# Supplementary Note: Stepwise Changes in a Nanobody Against a DUF4286 Family Protein

The target is a DUF4286 family protein from Alphaproteobacteria.

Target sequence: MAEYKLLVLSNPVDGQDEEFNHWYDTVHLPDVLAVDGVVGAERFRLLSGDRWRYLAIYSLECDDPASVEAELMARAGTERMQMSAAFNLSDFFMGSAQSLAPYRPA

Starting nanobody sequence: EVQLVESGGGLVQPGGSLRLSCAASGGTISTFILGWFRQAPGKEREFVAAILSKGGITAYADSVKGRFTISADNSKNTAYLQMNSLKPEDTAVYYCAKFWSSSWEDWGQGTLVTVSS

Computed backbone of the complex, before any changes:
Amino acid sequence: MAEYKLLVLSNPVDGQDEEFNHWYDTVHLPDVLAVDGVVGAERFRLLSGDRWRYLAIYSLECDDPASVEAELMARAGTERMQMSAAFNLSDFFMGSAQSLAPYRPA
Amino acid sequence: EVQLVESGGGLVQPGGSLRLSCAASGGTISTFILGWFRQAPGKEREFVAAILSKGGITAYADSVKGRFTISADNSKNTAYLQMNSLKPEDTAVYYCAKFWSSSWEDWGQGTLVTVSS
Repeated sequence: MAEYKLLVLSNPVDGQDEEFNHWYDTVHLPDVLAVDGVVGAERFRLLSGDRWRYLAIYSLECDDPASVEAELMARAGTERMQMSAAFNLSDFFMGSAQSLAPYRPA
Repeated sequence: EVQLVESGGGLVQPGGSLRLSCAASGGTISTFILGWFRQAPGKEREFVAAILSKGGITAYADSVKGRFTISADNSKNTAYLQMNSLKPEDTAVYYCAKFWSSSWEDWGQGTLVTVSS
């Protein structure tokens, strides 16, 4: 198994930030963490740019991050991963990345 | 790869209605987000509506809210765009597409809607 990050950049529907964040933190993160290969999550509010307001970064330990993405999409909208009407489907990004080399001071 | 085929376009008077269909094959529409887009002559393709059919979650561009309704019939593997109260500015080629990974892909060939005053 290798280590990857899965990045999701997204927006709430206008005026629905509270519902979006509540659903994300209390319903969505647990459901994403239940997918095999997802081992951690952290959410961020973006401080610059105007296209997306929120970022979720998931840590993956898996053989194939595309399989994790496929499972997420297969579950979305089902009882295993209930989606919120506050999630704006019109513009979001989901993609995975592999570390090129962690850099840390000695 | 999913094949998406749009139909139902035509000529309609302002204030009229049309229903577009997007029939899918090679994949199941309940497993991805399906979107409708449109492109008027000389303009960039723009988002119209999207549906995640499993949860009944939809999104609409501001310009069509209250007039257009996206829906899906999973038993027919087909999505629909009901367009009411049509205006001349709705004239465009309408495309359906699948959201996958981080982009809209598997675009259909489009169906022309002309709203003539």

All structures and all effects on binding described here come from a structure prediction model; none was measured in a laboratory.

## Step 1: Ala50Leu

Against the template, here the starting design, the Ala50Leu variant loses on predicted affinity by a wide margin. Residue 50, counted sequentially along the chain shown, lies in the binder's CDR2. In the template, Ala50 only grazes the target's Leu89. With Leu50 the model no longer settles on a reliable placement, so the new contacts cannot be read. A likely reason is bulk: the larger side chain may not fit where a methyl group sits beside the target. Ala50 stays.

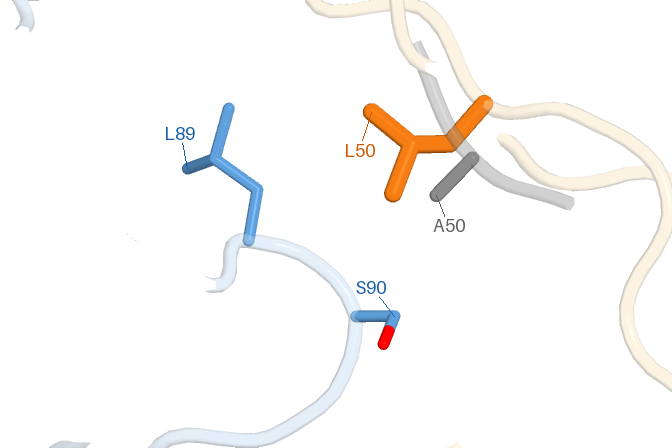
Close-up of Ala50Leu, with the old side chain in gray, the new one in orange, and the target's Leu89 and Ser90 in blue. Throughout, dashed lines are the polar contacts of just the one model drawn; the discussion ignores those that don't recur across predictions.

## Step 2: Ser102Asn

For the Ser102Asn variant, predicted binding to the target probably persists nearly unchanged. Ser102, in CDR3, packs against the target's Phe93. Asn102 keeps that contact, reaches Met94 as well, and its side chain hydrogen-bonds to the backbone of Met94. The longer polar side chain therefore finds a partner, yet the added contacts bring no predicted gain, and the model does not show why. The template keeps Ser102.

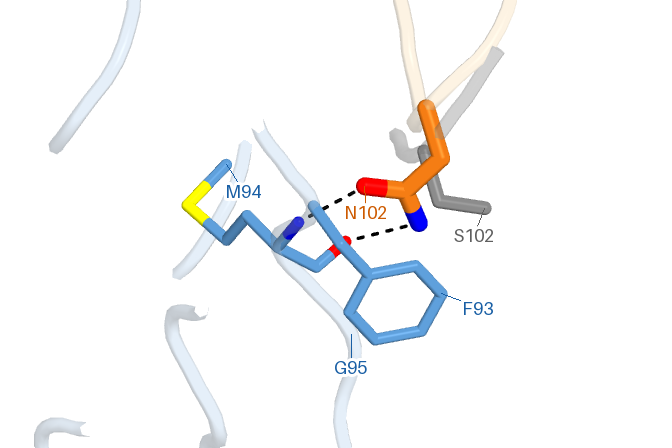
Close-up of Ser102Asn, with the target's Phe93, Met94 and Gly95.

## Step 3: Ser101Thr

Given Ser101Thr, the variant is expected to surpass the template in binding the target. Ser101, also in CDR3, lies close to the target's Glu69 and Met94 without engaging either firmly. Thr101 packs against Met94, and its backbone forms a hydrogen bond with the backbone of the same residue. The extra methyl group probably helps by offering the methionine a nonpolar surface. Some contacts fade elsewhere: Ile33 with Met73, Leu52 with Met83, and Lys54 with Thr78. Thr101 is carried forward into the new template.

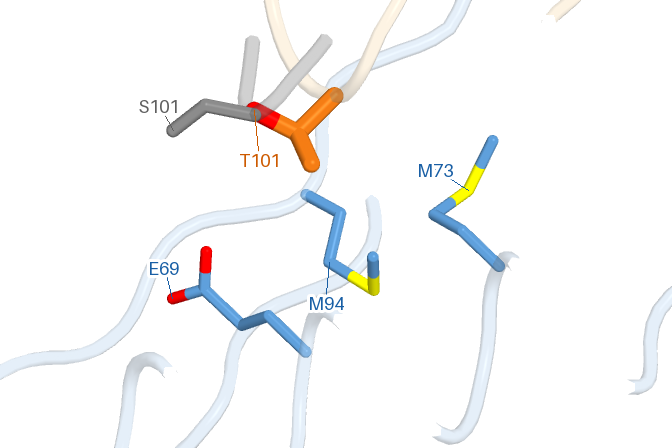
Close-up of Ser101Thr, with the target's Glu69, Met73 and Met94.

## Step 4: Thr101Gly

In this binder, Thr101Gly reduces predicted binding. Both the packing on the target's Met94 and the backbone hydrogen bond to it disappear, leaving Gly101 merely near Glu69 and Met94. Glycine has no side chain to pack, which plausibly accounts for the loss. The three contacts that faded in the previous step, made by Ile33, Leu52 and Lys54, all return, but they do not make up the difference. Thr101 stays in the template.

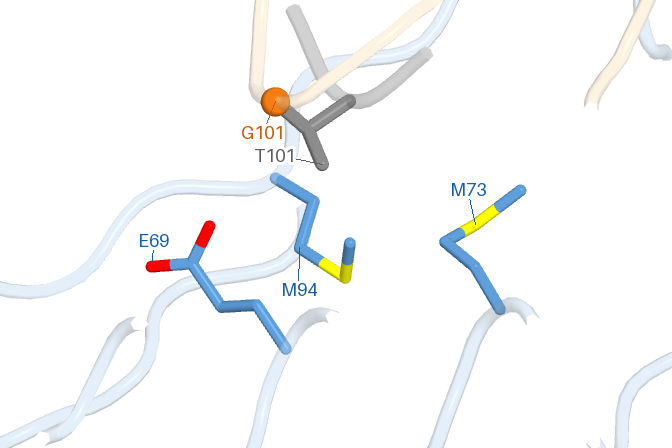
Close-up of Thr101Gly, with the target's Glu69, Met73 and Met94.

## Step 5: Phe99Leu

With Phe99Leu in place, the binder appears to underperform the template in predicted binding. Phe99, in CDR3, packs against the target's Phe92, and Leu99 still does. The contact survives but its character changes: leucine is nonpolar yet lacks an aromatic ring, so the loss of ring-to-ring contact may be what costs affinity. The template keeps Phe99.

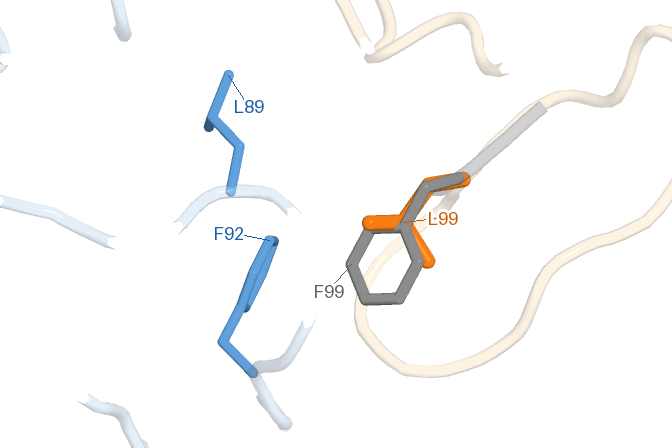
Close-up of Phe99Leu, with the target's Leu89 and Phe92.

## Step 6: Leu52Pro

Consider Leu52Pro. Relative to the template, the predicted affinity of this binder for the target is lowered, and heavily. Leu52, in CDR2, packs against the target's Ala76. With Pro52 the model gives no dependable placement, so no replacement contact can be described. Proline is smaller than leucine and its ring restricts the backbone, which may disturb the loop as well as shrink the nonpolar surface. Leu52 stays.

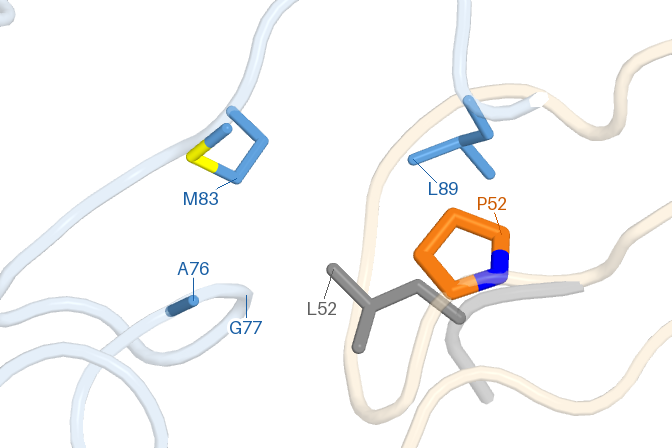
Close-up of Leu52Pro, with the variant laid onto the earlier design's pose and the target's Ala76, Gly77, Met83 and Leu89 shown.

## Step 7: Ser102Asn and Trp104Tyr

Against the template, the variant carrying Ser102Asn and Trp104Tyr ties on predicted affinity. Both residues are in CDR3. Asn102 packs against the target's Phe93, as Ser102 does. Trp104 only brushes the target's Leu89 and Ser90, whereas the side chain of Tyr104 hydrogen-bonds to the backbone of Leu89. Ala59 also comes to pack on Leu89. Because the changes are made together, a small benefit from one could be hiding a small cost from the other. Neither is carried forward.

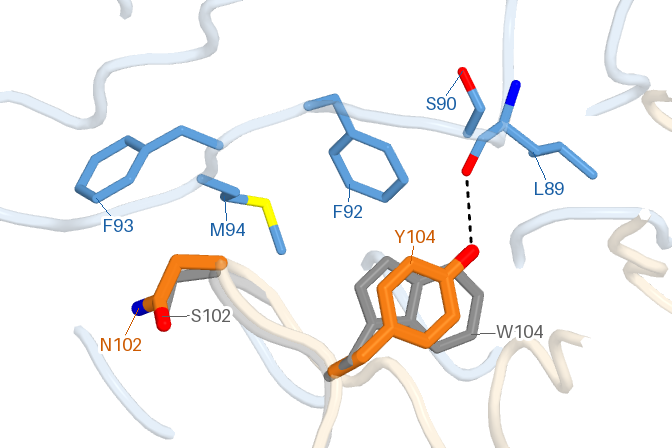
Close-up of Ser102Asn and Trp104Tyr, with the target's Leu89, Ser90, Phe92, Phe93 and Met94.

## Step 8: Ile57Lys

For the Ile57Lys variant, predicted binding to the target probably deteriorates, and by a large amount. Ile57, in CDR2, packs against the target's Met83 and Leu89, two nonpolar side chains. With Lys57 the model finds no trustworthy placement. The likely problem is a positive charge placed where the surroundings are greasy and offer it little in return. Ile57 stays.

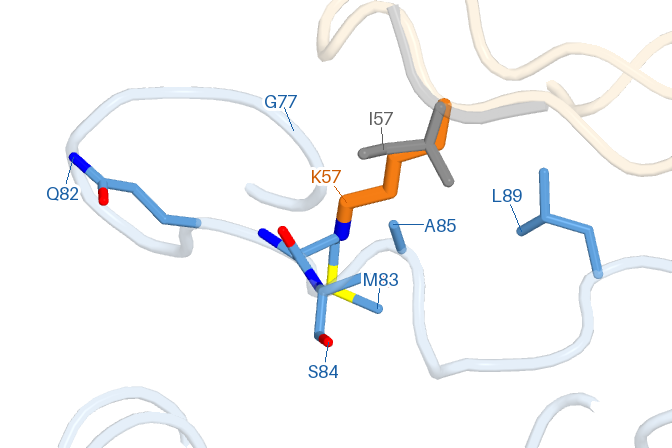
Close-up of Ile57Lys, with the variant laid onto the earlier design's pose and the target's Gly77, Gln82, Met83, Ser84, Ala85 and Leu89 shown.

## Step 9: Trp100Tyr

Given Trp100Tyr, the variant is expected to equal the template in binding the target. Trp100, in CDR3, packs against the target's Ala70 and Met73. Tyr100 lets go of Ala70 but holds Met73. Tyrosine is smaller but still aromatic, which may be enough to preserve the main contact. With no predicted gain, the template keeps Trp100.

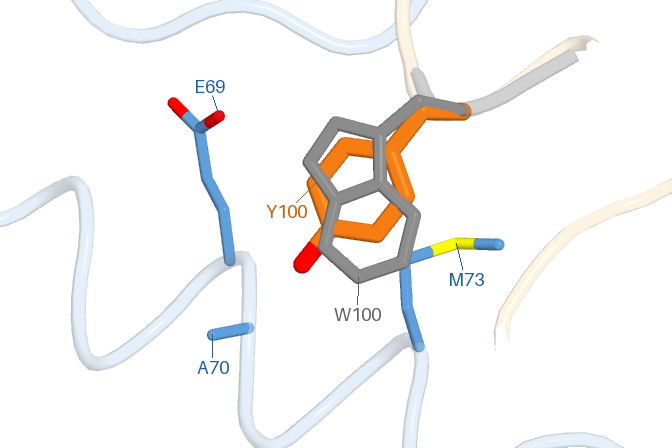
Close-up of Trp100Tyr, with the target's Glu69, Ala70 and Met73.

## Step 10: Phe99Lys

In this binder, Phe99Lys boosts predicted binding. Phe99 packs against the target's Phe92. Lys99 keeps that packing through its long side chain and adds a hydrogen bond to the backbone of Phe92. That bond, which neither phenylalanine nor leucine can make with its side chain, may more than repay the lost aromatic ring. Elsewhere, Ile57 gains packing on Ser84, and the side chain of Ser102 gains a hydrogen bond to the backbone of Met94. Lys99 enters the template.

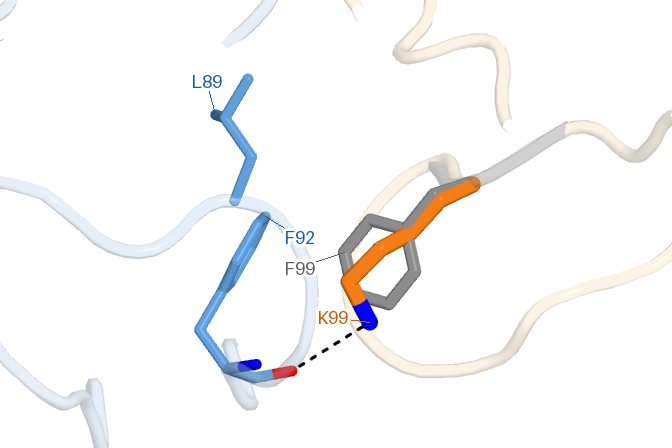
Close-up of Phe99Lys, with the target's Leu89 and Phe92.

## Step 11: Ser102Gly

With Ser102Gly in place, the binder appears to outbind the template, again as a prediction. Ser102 packs on the target's Phe93 and hydrogen-bonds through its side chain to the backbone of Met94. Gly102 gives up both, but its own backbone now bonds to the backbone of Met94, in place of the bond made by Thr101. Nearby, Trp100 gains a side-chain hydrogen bond to the backbone of Glu69 and packing on Leu72, while Ala59 gains packing on Leu89. Ile57 loses Ser84. Glycine's small size may let the loop settle closer to the target. Gly102 is carried forward.

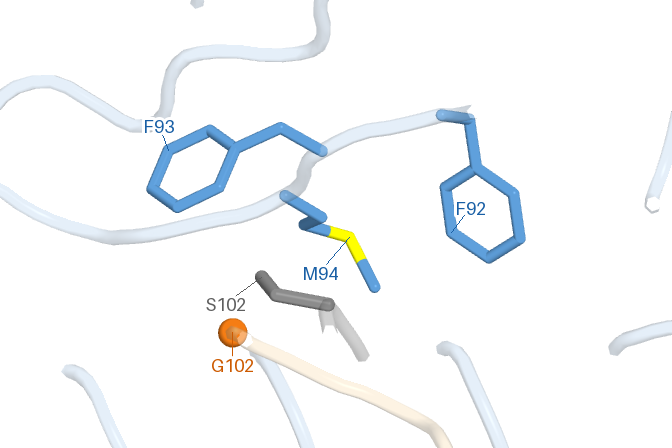
Close-up of Ser102Gly, with the target's Phe92, Phe93 and Met94.

## Step 12: Trp100Pro

Consider Trp100Pro. Relative to the template, the predicted affinity of this binder for the target is lowered by a large margin. Trp100 now packs against the target's Leu72, Met73 and Met94 and hydrogen-bonds to the backbone of Glu69. Pro100 retains only faint proximity to Met73 and Phe92. It has no aromatic ring and no side-chain group able to form that hydrogen bond, which probably explains much of the loss. Thr101 regains its backbone bond to Met94, without rescuing the variant. Trp100 stays.

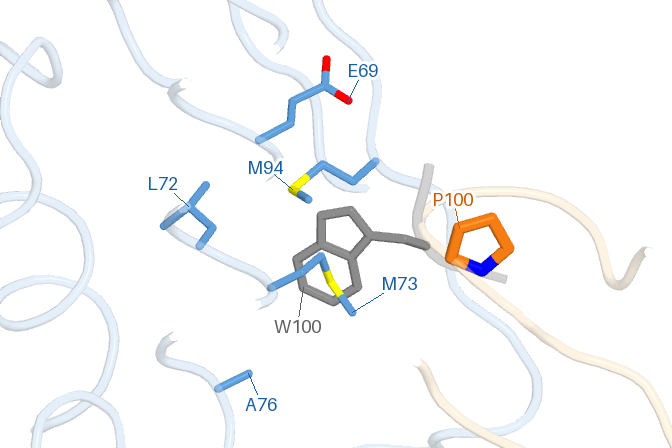
Close-up of Trp100Pro, with the target's Glu69, Leu72, Met73, Ala76 and Met94.

## Step 13: Glu105Asp

Against the template, the Glu105Asp variant ties on predicted affinity. Residue 105, at the end of CDR3, has no lasting contact with the target before or after the change. Both side chains are negatively charged and differ only slightly in length, so a neutral result is unsurprising. Glu105 stays.

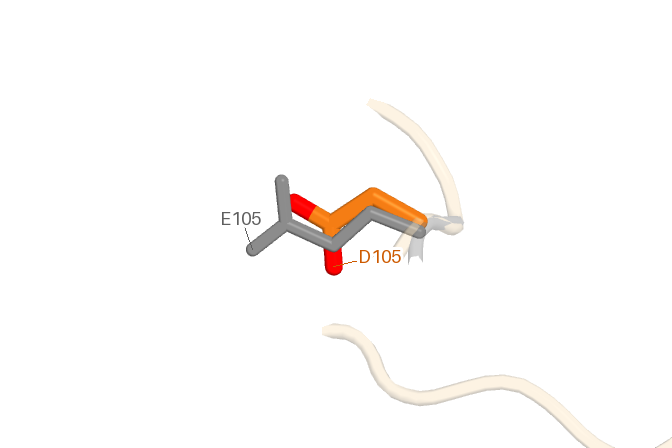
Close-up of Glu105Asp, where no target residue is close enough to be drawn.

## Step 14: Leu52Thr

For the Leu52Thr variant, predicted binding to the target probably deteriorates. Leu52 packs against the target's Ala76 and Met83; Thr52 leaves both and packs on Met73 instead. Its neighbor Lys54 loses its hydrogen bonds to the backbones of Met73 and Ala74, along with its packing on Gly77. Threonine is shorter and more polar than leucine, so it probably fills this nonpolar spot less well. Leu52 stays.

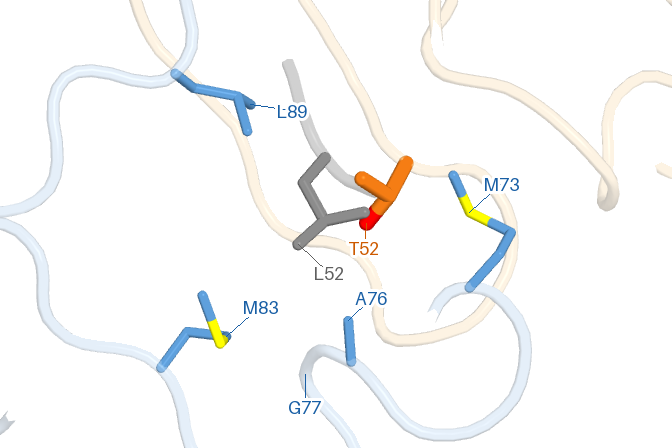
Close-up of Leu52Thr, with the target's Met73, Ala76, Gly77, Met83 and Leu89.

## Step 15: Gly55Ser and Trp104Tyr

Given Gly55Ser and Trp104Tyr together, the variant is expected to fall far short of the template in binding the target. Gly55, in CDR2, shares a backbone-to-backbone hydrogen bond with the target's Gly77; Ser55 packs on Gly77 but loses that bond. Tyr104 again hydrogen-bonds to the backbone of Leu89. Trp104Tyr was also part of the neutral pair in step 7, which casts some suspicion on Gly55Ser, but the template has changed since and neither change is tested alone. Both are left out.

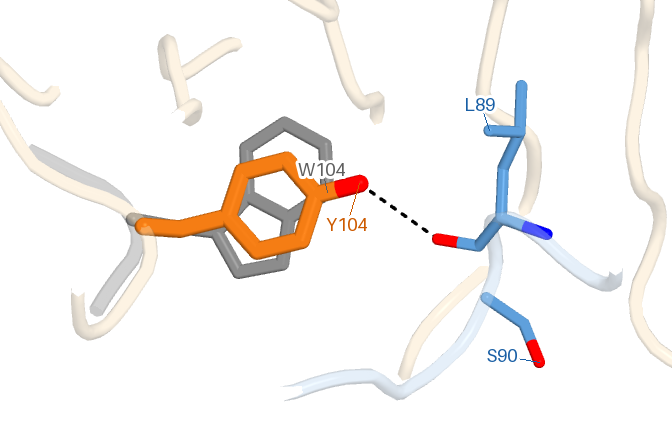
Close-up of Trp104Tyr, with the target's Leu89 and Ser90.

## Step 16: Phe32Gly and Leu34Val

In this binder, Phe32Gly and Leu34Val together boost predicted binding. Both lie in CDR1, and neither position changes its own contacts: residue 32 stays loosely near the target's Met73, and residue 34 touches nothing on the target. The differences are in their neighbors. Thr31 gains packing on Met73, Ile33 on Leu89, and Ile57 on Ser84, while Lys54 loses its bond to the backbone of Met73 and Gly55 its bond to Gly77. An indirect effect on the shape of CDR1 is possible, but the contacts do not settle it, nor show which change matters. Both are carried forward.

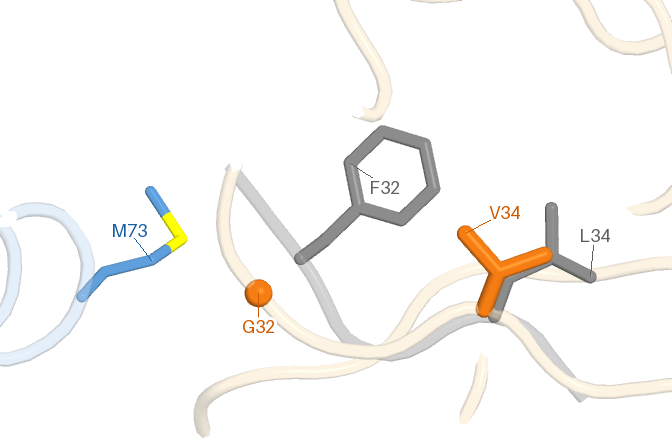
Close-up of Phe32Gly and Leu34Val, with the target's Met73.

## The Final Design

The best design overall is the template left by step 16. It combines Phe32Gly, Leu34Val, Phe99Lys, Ser101Thr and Ser102Gly, and its predicted binding is far better than that of the starting design.

Final nanobody sequence: EVQLVESGGGLVQPGGSLRLSCAASGGTISTGIVGWFRQAPGKEREFVAAILSKGGITAYADSVKGRFTISADNSKNTAYLQMNSLKPEDTAVYYCAKKWTGSWEDWGQGTLVTVSS

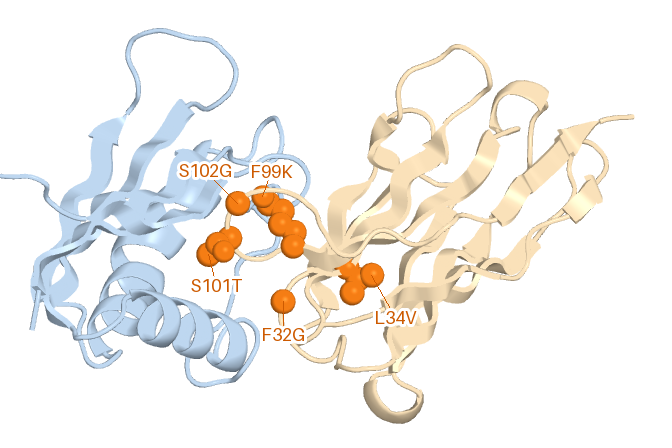
The whole final complex, with the target in pale blue, the binder in pale orange, and the side chains that differ from the start as orange spheres.

## What This Target Wants from a Binder

The predictions favor a binder that covers the target's nonpolar side chains, chiefly Met73, Met83, Leu89, Phe92 and Met94, while bonding to the backbone exposed among them.

In CDR2, positions 52 and 57 call for nonpolar side chains. Leu52 outperforms both proline and threonine, and Ile57 should not give way to lysine. Position 50 is best kept small. Gly55 is safest left alone, although its only replacement was tested alongside another change and its bond to Gly77 is absent from the final model.

In CDR3, each position has its own need. Position 99 favors a long side chain that can both pack on Phe92 and hydrogen-bond to its backbone, as lysine does. Position 100 wants an aromatic residue: tryptophan serves well, tyrosine matched it in an earlier template, and proline is to be avoided. Position 101 favors threonine over serine or glycine, and position 102 favors glycine once Lys99 is in place. Lysine thus appears to help at position 99 and hurt at position 57, so a charge is worth adding only where it can find a polar partner.

The CDR1 pair is favored only as a pair, for reasons that remain unclear.